Nanobody substitutions against a Haladaptatus YD repeat-containing protein

The target is a YD repeat-containing protein from Haladaptatus, possibly a single domain of it.

Target sequence: MPHRDSDYTPLSPMATEALTHLRTRFGSSESFTYEQAGRVLREHDIESVLVDDLLETLLLRGYLYEVGDNLRITD

Starting nanobody, numbered sequentially along the chain: QVQLQESGGGLVQAGGSLRLSCAGSGRTISEYIMAWFRQAPGKEREFVSSIEASGKTTVYRDSVKGRFTIARDNAANAVYLQMNSLKPEDTAVYYCAAQEPGSSKLYWGQGTQVTVSS

Modelled complex:
């Protein structure tokens, strides 16, 4: 997980939910594709139209990072 | 609503540098989280860099760390991306984005083309 201090605002509730689903499905050292992440979110009843916004939020806030063509969850 | 306009793109040789600018209008960007994304032809849009409202915390995709620097100038209502040591794989349309605190909604600029020739 990125180190959080007073400089960061909290994630939205839906982005927090999305991150929790990814953490439940994938290990902290596990690489997965953007498509696999989106499938996990959709399997937890997150609407397809929101998936890109949520994954992009997690990336720009530092909760996910890219390794090659894949993603990993930030420790 | 905040409006964003990118500039500074162009054609550059590999190893060269460019500085992208993103001008905000309609609203001040001072409280927004600002980011750069890029999209190469036939590929999905990908994250490049972000900067928190305070300017203290930045995030970079691994492939650009050490080569790209994001900065903000709230007095100018702008955010910048300094791109050094450019590679052909950096070729893309670069988009500026803004996110309100506590939201997952992104506001997007129109994009600026960066082409890096070998």

All structures here are modeled, so every effect on binding is a prediction and not a measurement.

The first candidate changes S to N at position 54 in CDR2, and predicted affinity rises. S54 donates or accepts a hydrogen bond at target D7, whereas N54 only grazes that residue, and binder T57 loses its bond to D7 as well. Meanwhile, binder I33 gains contact with target L60. That packing may outweigh the polar losses, though the contacts do not clearly explain the gain. This candidate becomes the parent, the design on which further substitutions are made.

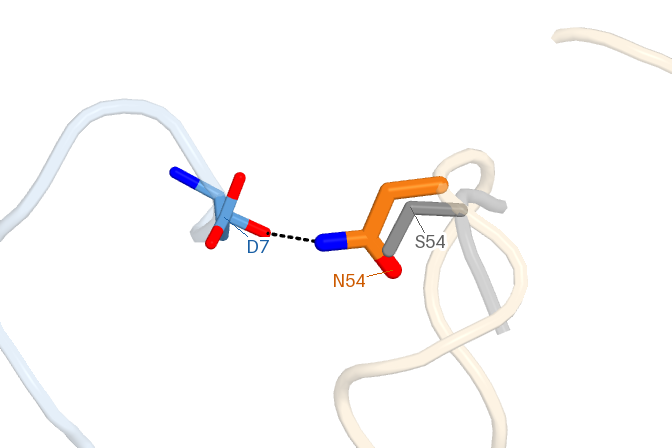
S to N at position 54 beside target D7, with the old side chain gray, the new one orange and target residues blue. Dashes in these pictures mark polar contacts in a single prediction; the description keeps to bonds found in a majority of the models.

Combining I to V at position 33, Q to E at position 99 and K to R at position 105 gives higher predicted affinity. In CDR1, V33 still rests against target L60 and R61 but no longer reaches T9. In CDR3, E99 trades the glutamine's hydrogen bonds with target T57 and R61 for a salt bridge to that arginine, while R105, like the lysine, just brushes target D53. Binder F47 also gains a backbone hydrogen bond to target E66. The new charge pair is a plausible contributor, but no substitution is isolated. All three carry forward.

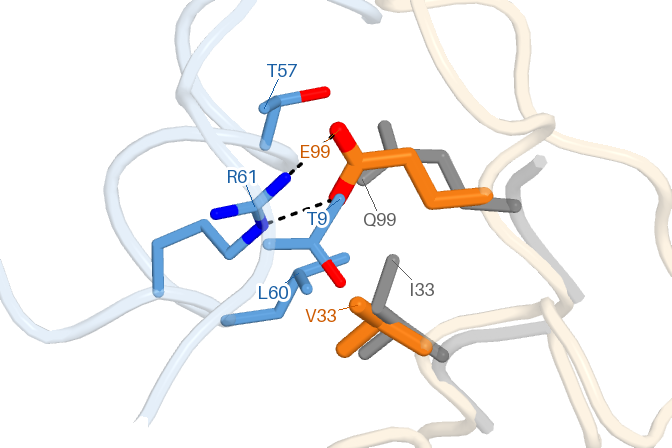
I to V at position 33 and Q to E at position 99, with target T9, T57, L60 and R61.

With L to T at position 106 in CDR3, predicted affinity falls sharply. The parent's leucine lies against E56 and L60 on a target helix, and the candidate cannot be placed reliably on the target. Threonine is shorter and more polar, so it probably covers this surface poorly. The parent stays.

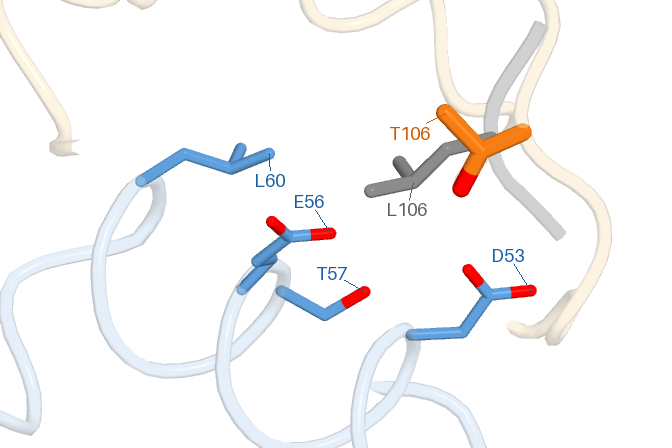
L to T at position 106, overlaid on the parent's pose near target D53, E56, T57 and L60.

Predicted affinity is far lower for a candidate with S to I at position 50, N to R at position 54 and G to N at position 102. No dependable complex emerges. In the parent, binder S50 touches target L60 and hydrogen bonds to its backbone, while N54 and G102 make only glancing contacts. Isoleucine cannot supply that side-chain bond, which makes it a suspect, although the other substitutions may share the blame.

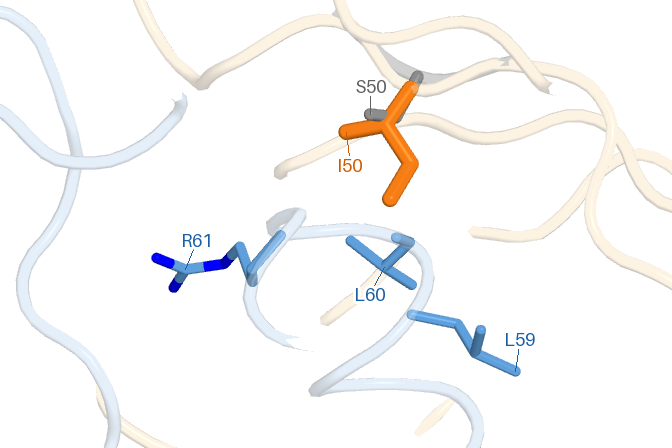
S to I at position 50, overlaid on the parent's pose near target L59, L60 and R61.

On its own, S to E at position 50 also lowers predicted affinity greatly and leaves the binding mode uncertain. The serine hydroxyl likely donates its hydrogen bond to the backbone carbonyl of target L60. Glutamate cannot ordinarily do that, and it brings bulk and charge next to a hydrophobic side chain. This CDR2 position appears to need a small donor.

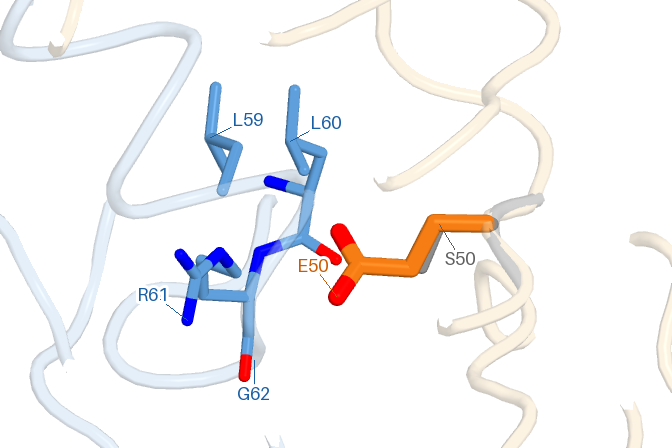
S to E at position 50, overlaid on the parent's pose near target L59, L60, R61 and G62.

The next candidate carries V to Q at position 33, E to Y at position 52 and V to M at position 59, and its predicted affinity is much lower. Q33 and M59 keep their predecessors' partners. The parent's E52, in CDR2, lies against target Y8, hydrogen bonds to T9 and its backbone, and forms a salt bridge with target R61. Y52 instead meets D7 and bonds to the backbone of that arginine. The binder shifts, and its framework F37 loses target L60. Disruption around position 52 is a likely cause, though not an isolated one.

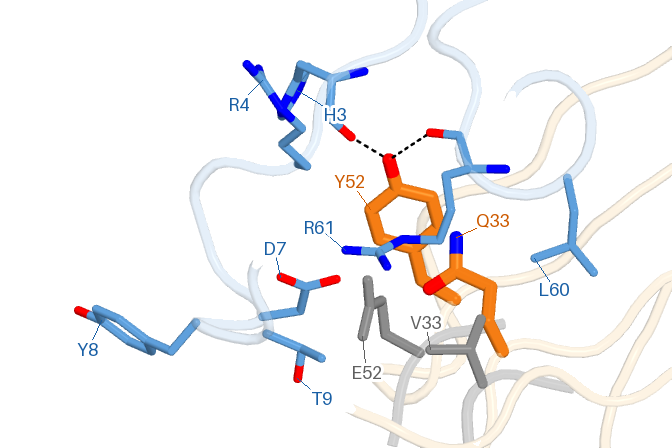
E to Y at position 52 and V to Q at position 33, with target residues including D7, Y8, T9, L60 and R61.

Changing S to K at position 103 leaves predicted affinity about the same. Both side chains only skim target S12, so this CDR3 position seems to have room for a long, charged residue without benefiting from it. Neighboring binder S104 loses its contacts with target T57 at no evident cost. The parent is retained.

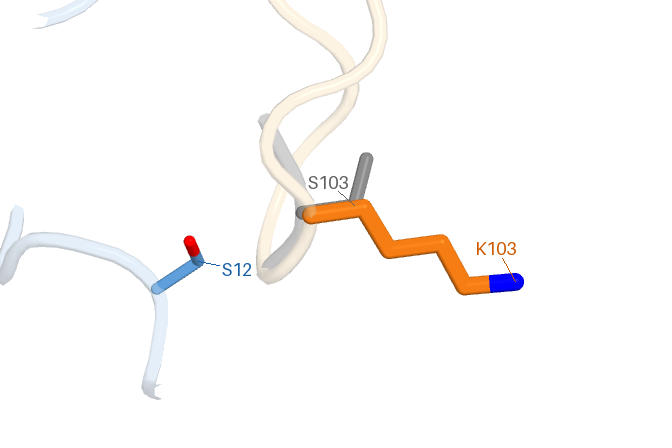
S to K at position 103, beside target S12.

Predicted affinity drops steeply when V to S at position 33, S to N at position 103 and L to N at position 106 come together, and the model finds no convincing arrangement. Binder V33 and L106 both contact target L60 in the parent, and both become polar here. Losing that hydrophobic cover seems a likelier explanation than the change at 103, which has already tolerated lysine.

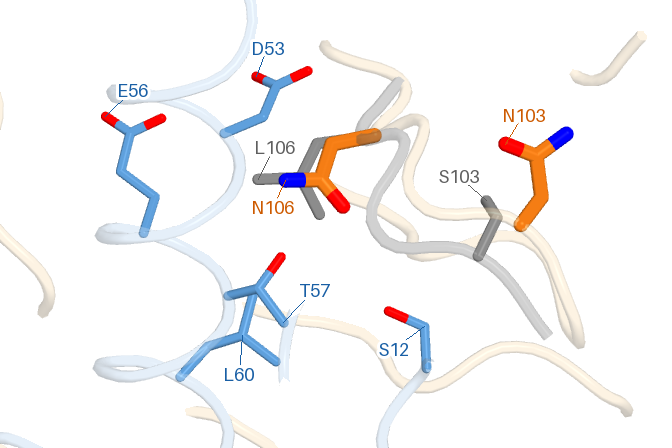
L to N at position 106 and S to N at position 103, overlaid on the parent's pose near target S12, D53, E56, T57 and L60.

A candidate with A to M at position 35, E to R at position 99 and L to F at position 106 likewise has far lower predicted affinity. Its placement is unresolved, so only the parent's contacts offer clues. Binder A35 and L106 both touch target L60, and larger residues could crowd it. Arginine at 99 would also replace the salt bridge to target R61 with a pairing of like charges. Any of these could be responsible.

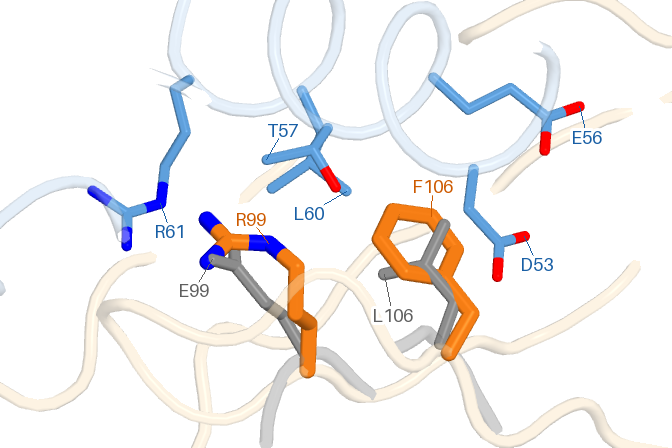
E to R at position 99 and L to F at position 106, overlaid on the parent's pose near target D53, E56, T57, L60 and R61.

E to V at position 52, made alone, brings a large fall in predicted affinity. Valine keeps no stable contact with the target, giving up the glutamate's packing against Y8, its hydrogen bonds to T9 and its salt bridge to R61. A short nonpolar side chain apparently has neither the reach nor the hydrogen bond acceptors to hold this target loop.

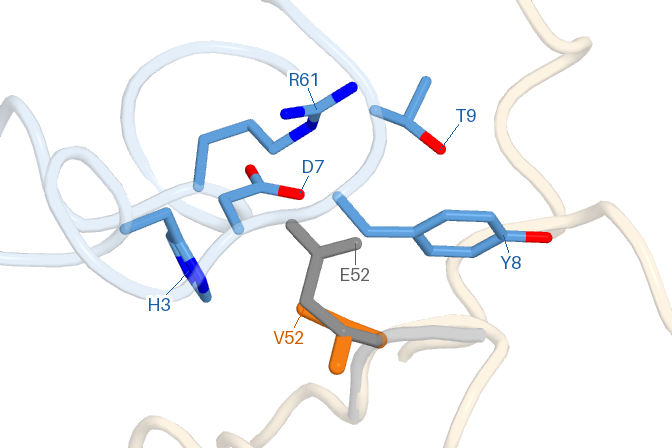
E to V at position 52, with target H3, D7, Y8, T9 and R61.

For L to P at position 106, predicted affinity is again much lower. Proline still touches target L60 but loses E56, and new contacts from binder E99 to target T57 and L60 do not compensate. The ring has less reach than leucine and constrains the CDR3 backbone, either of which could matter. Simply placing something nonpolar beside L60 does not seem to be enough.

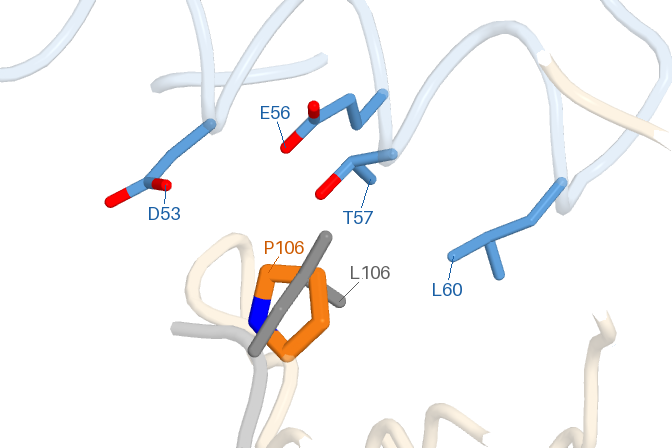
L to P at position 106, with target D53, E56, T57 and L60.

With E to D at position 31, T to L at position 58 and S to A at position 104, predicted affinity rises. Position 31 has no lasting target contact before or after, and L58 only begins to graze target L60 and R61. The clearest change is in CDR3, where S104 hydrogen bonds to target S12 and, through its backbone, T57, while A104 settles against the hydrophobic M14 and L50. Binder L106 gains a backbone hydrogen bond to target D53, although E52 loses its salt bridge and V59 loosens from target G62. Better nonpolar packing may explain the gain, but alanine is not tested alone. This candidate is the new parent.

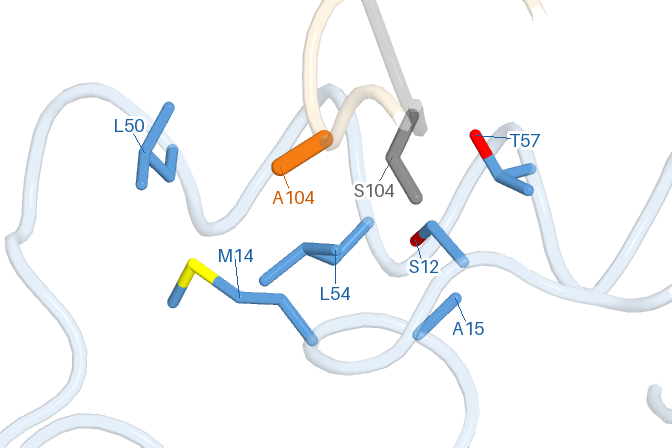
S to A at position 104, with target S12, M14, A15, L50, L54 and T57.

Substituting L to H at position 106 makes predicted affinity fall a long way. Histidine hydrogen bonds to target D53 and T57 and stays against E56, but it gives up L60. Binder F37 also loses L60, and A104 loses M14. The added polar contacts, including a salt bridge from binder K56 to target D7, appear to be a poor exchange for hydrophobic packing. Leucine stays.

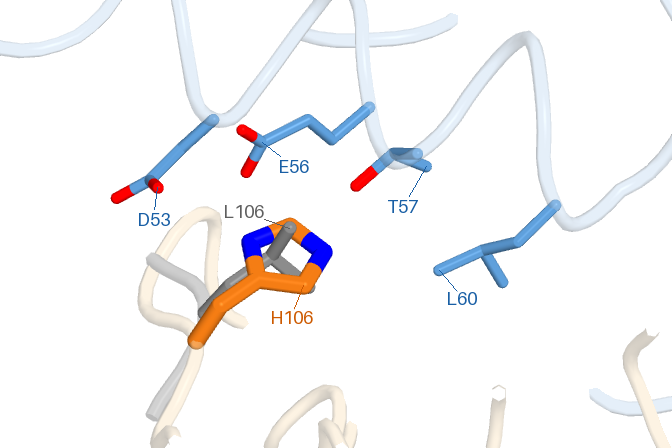
L to H at position 106, with target D53, E56, T57 and L60.

Together, A to G at position 35, L to T at position 58 and V to D at position 59 give far lower predicted affinity. The binder moves, with G35 leaving target L60 and merely brushing M1, while T58 and D59 have no consistent partners. Binder A104 loses target M14, and L106 loses D53. Each substitution removes nonpolar surface near L60, which may loosen the fit, but their effects cannot be separated.

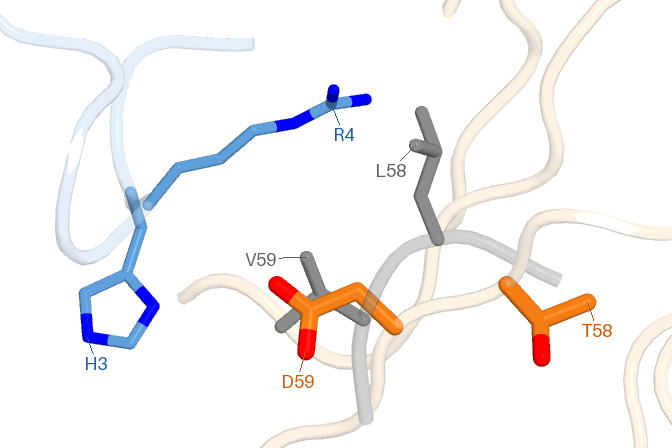
V to D at position 59 and L to T at position 58, with the parent overlaid on the candidate's pose near target H3 and R4.

A to Y at position 35 sharply lowers predicted affinity by itself, and no credible pose is found. The alanine's methyl group sits directly against target L60, probably with no room for an aromatic ring. The earlier candidates containing methionine or glycine are consistent with a close fit at this CDR1 position, although both carry other substitutions.

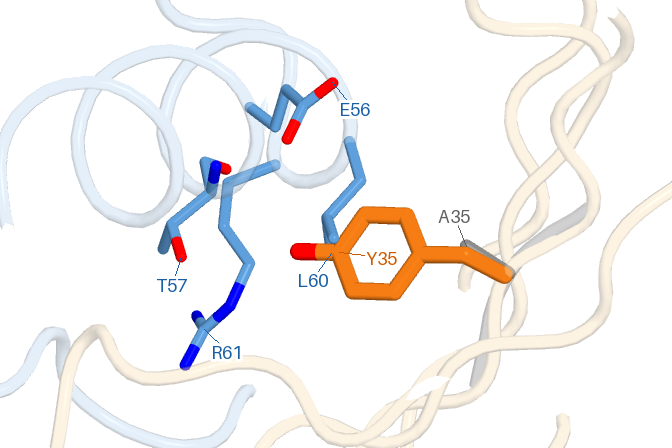
A to Y at position 35, overlaid on the parent's pose near target E56, T57, L60 and R61.

Predicted affinity also falls steeply with E to K at position 52, and the complex no longer models reliably. In this parent, E52 lies against target Y8 and T9 and hydrogen bonds to T9 and its backbone. Lysine cannot accept those bonds, and it would put positive charge near target R61. As with valine, losing the carboxylate's hold on the loop is a reasonable explanation.

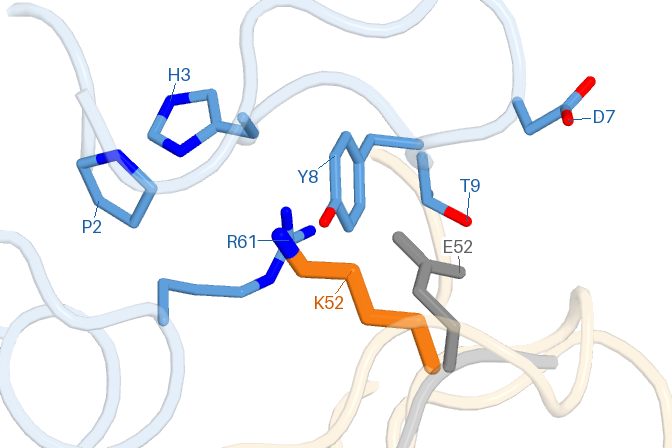
E to K at position 52, overlaid on the parent's pose near target residues including D7, Y8, T9 and R61.

G to Q at position 102 leaves predicted affinity essentially unchanged. Glycine lightly touches target S12 and P13, and glutamine adds only a similarly faint contact with P10. This part of CDR3 seems to lie at the rim of the interface, where an added side chain finds little to grip. The parent keeps its glycine.

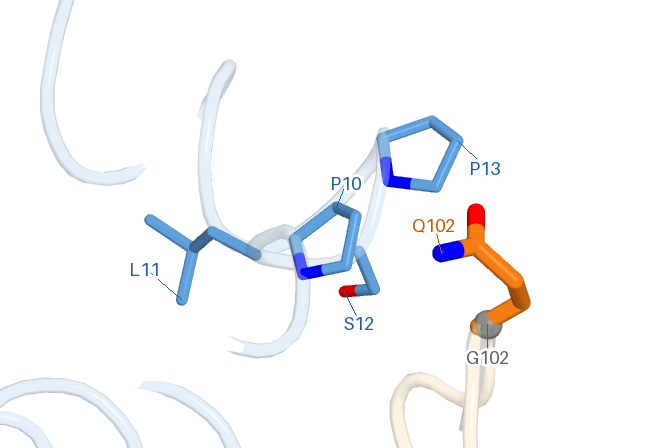
G to Q at position 102, with target P10, L11, S12 and P13.

A candidate combining E to F at position 52, E to D at position 99 and R to N at position 105 has much lower predicted affinity. F52 leans against target D7 and R61 and abandons Y8 and T9. D99 preserves the salt bridge to that arginine and touches L60, while N105 only skims target L50, against which R105 had packed. Binder F47 loses its backbone bond to target E66. The phenylalanine fits the pattern of losses at position 52, but the other substitutions may contribute.

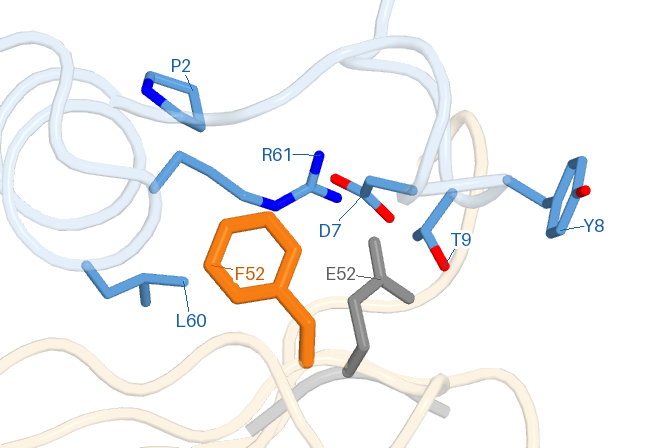
E to F at position 52, with target residues including D7, Y8, T9, L60 and R61.

The best design overall is the parent formed by the substitutions at positions 31, 58 and 104. It differs from the start by D31, V33, N54, L58, E99, A104 and R105. Its predicted affinity is far higher, and its interface is modeled with confidence.

Final nanobody: QVQLQESGGGLVQAGGSLRLSCAGSGRTISDYVMAWFRQAPGKEREFVSSIEANGKTLVYRDSVKGRFTIARDNAANAVYLQMNSLKPEDTAVYYCAAEEPGSARLYWGQGTQVTVSS

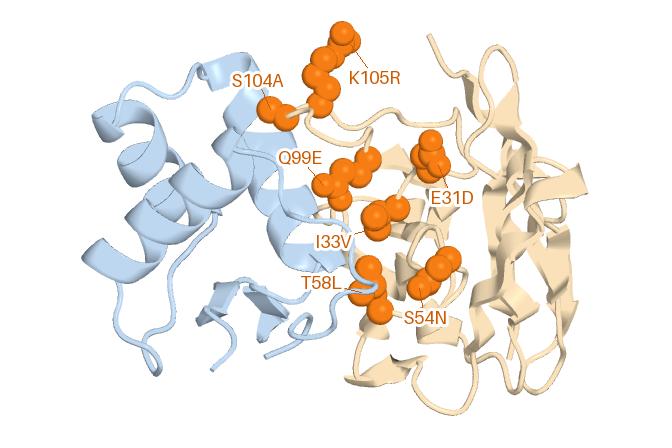
The whole final complex, with the target pale blue, the binder pale orange and the side chains that differ from the start as orange spheres.

The predictions favor a binder that fits closely around target L60, using V33, A35, F37, F47, S50 and L106. The best-supported choices are alanine at 35, a small hydrogen bond donor at 50 and leucine at 106. Glutamate is strongly favored at 52, where its bonds to the target's Y8 and T9 loop seem to matter more than a salt bridge. An acidic residue at 99 facing target R61, and alanine at 104 against M14 and L50, also look favorable, though both arrive with other substitutions. In the framework, binder R45 pairs with target E56, W108 rests against that same residue, and binder R61 pairs with target E66. These contacts are untested, as is the like-charge approach of binder E46 to target E66.

The predictions argue against bulk at 35, bulk or charge at 50, nonpolar or positive side chains at 52, and polar residues or proline at 106. Positions 102 and 103 tolerate the larger side chains tried there singly, with no gain. Above all, the models disfavor giving up packing around target L60 in return for extra hydrogen bonds.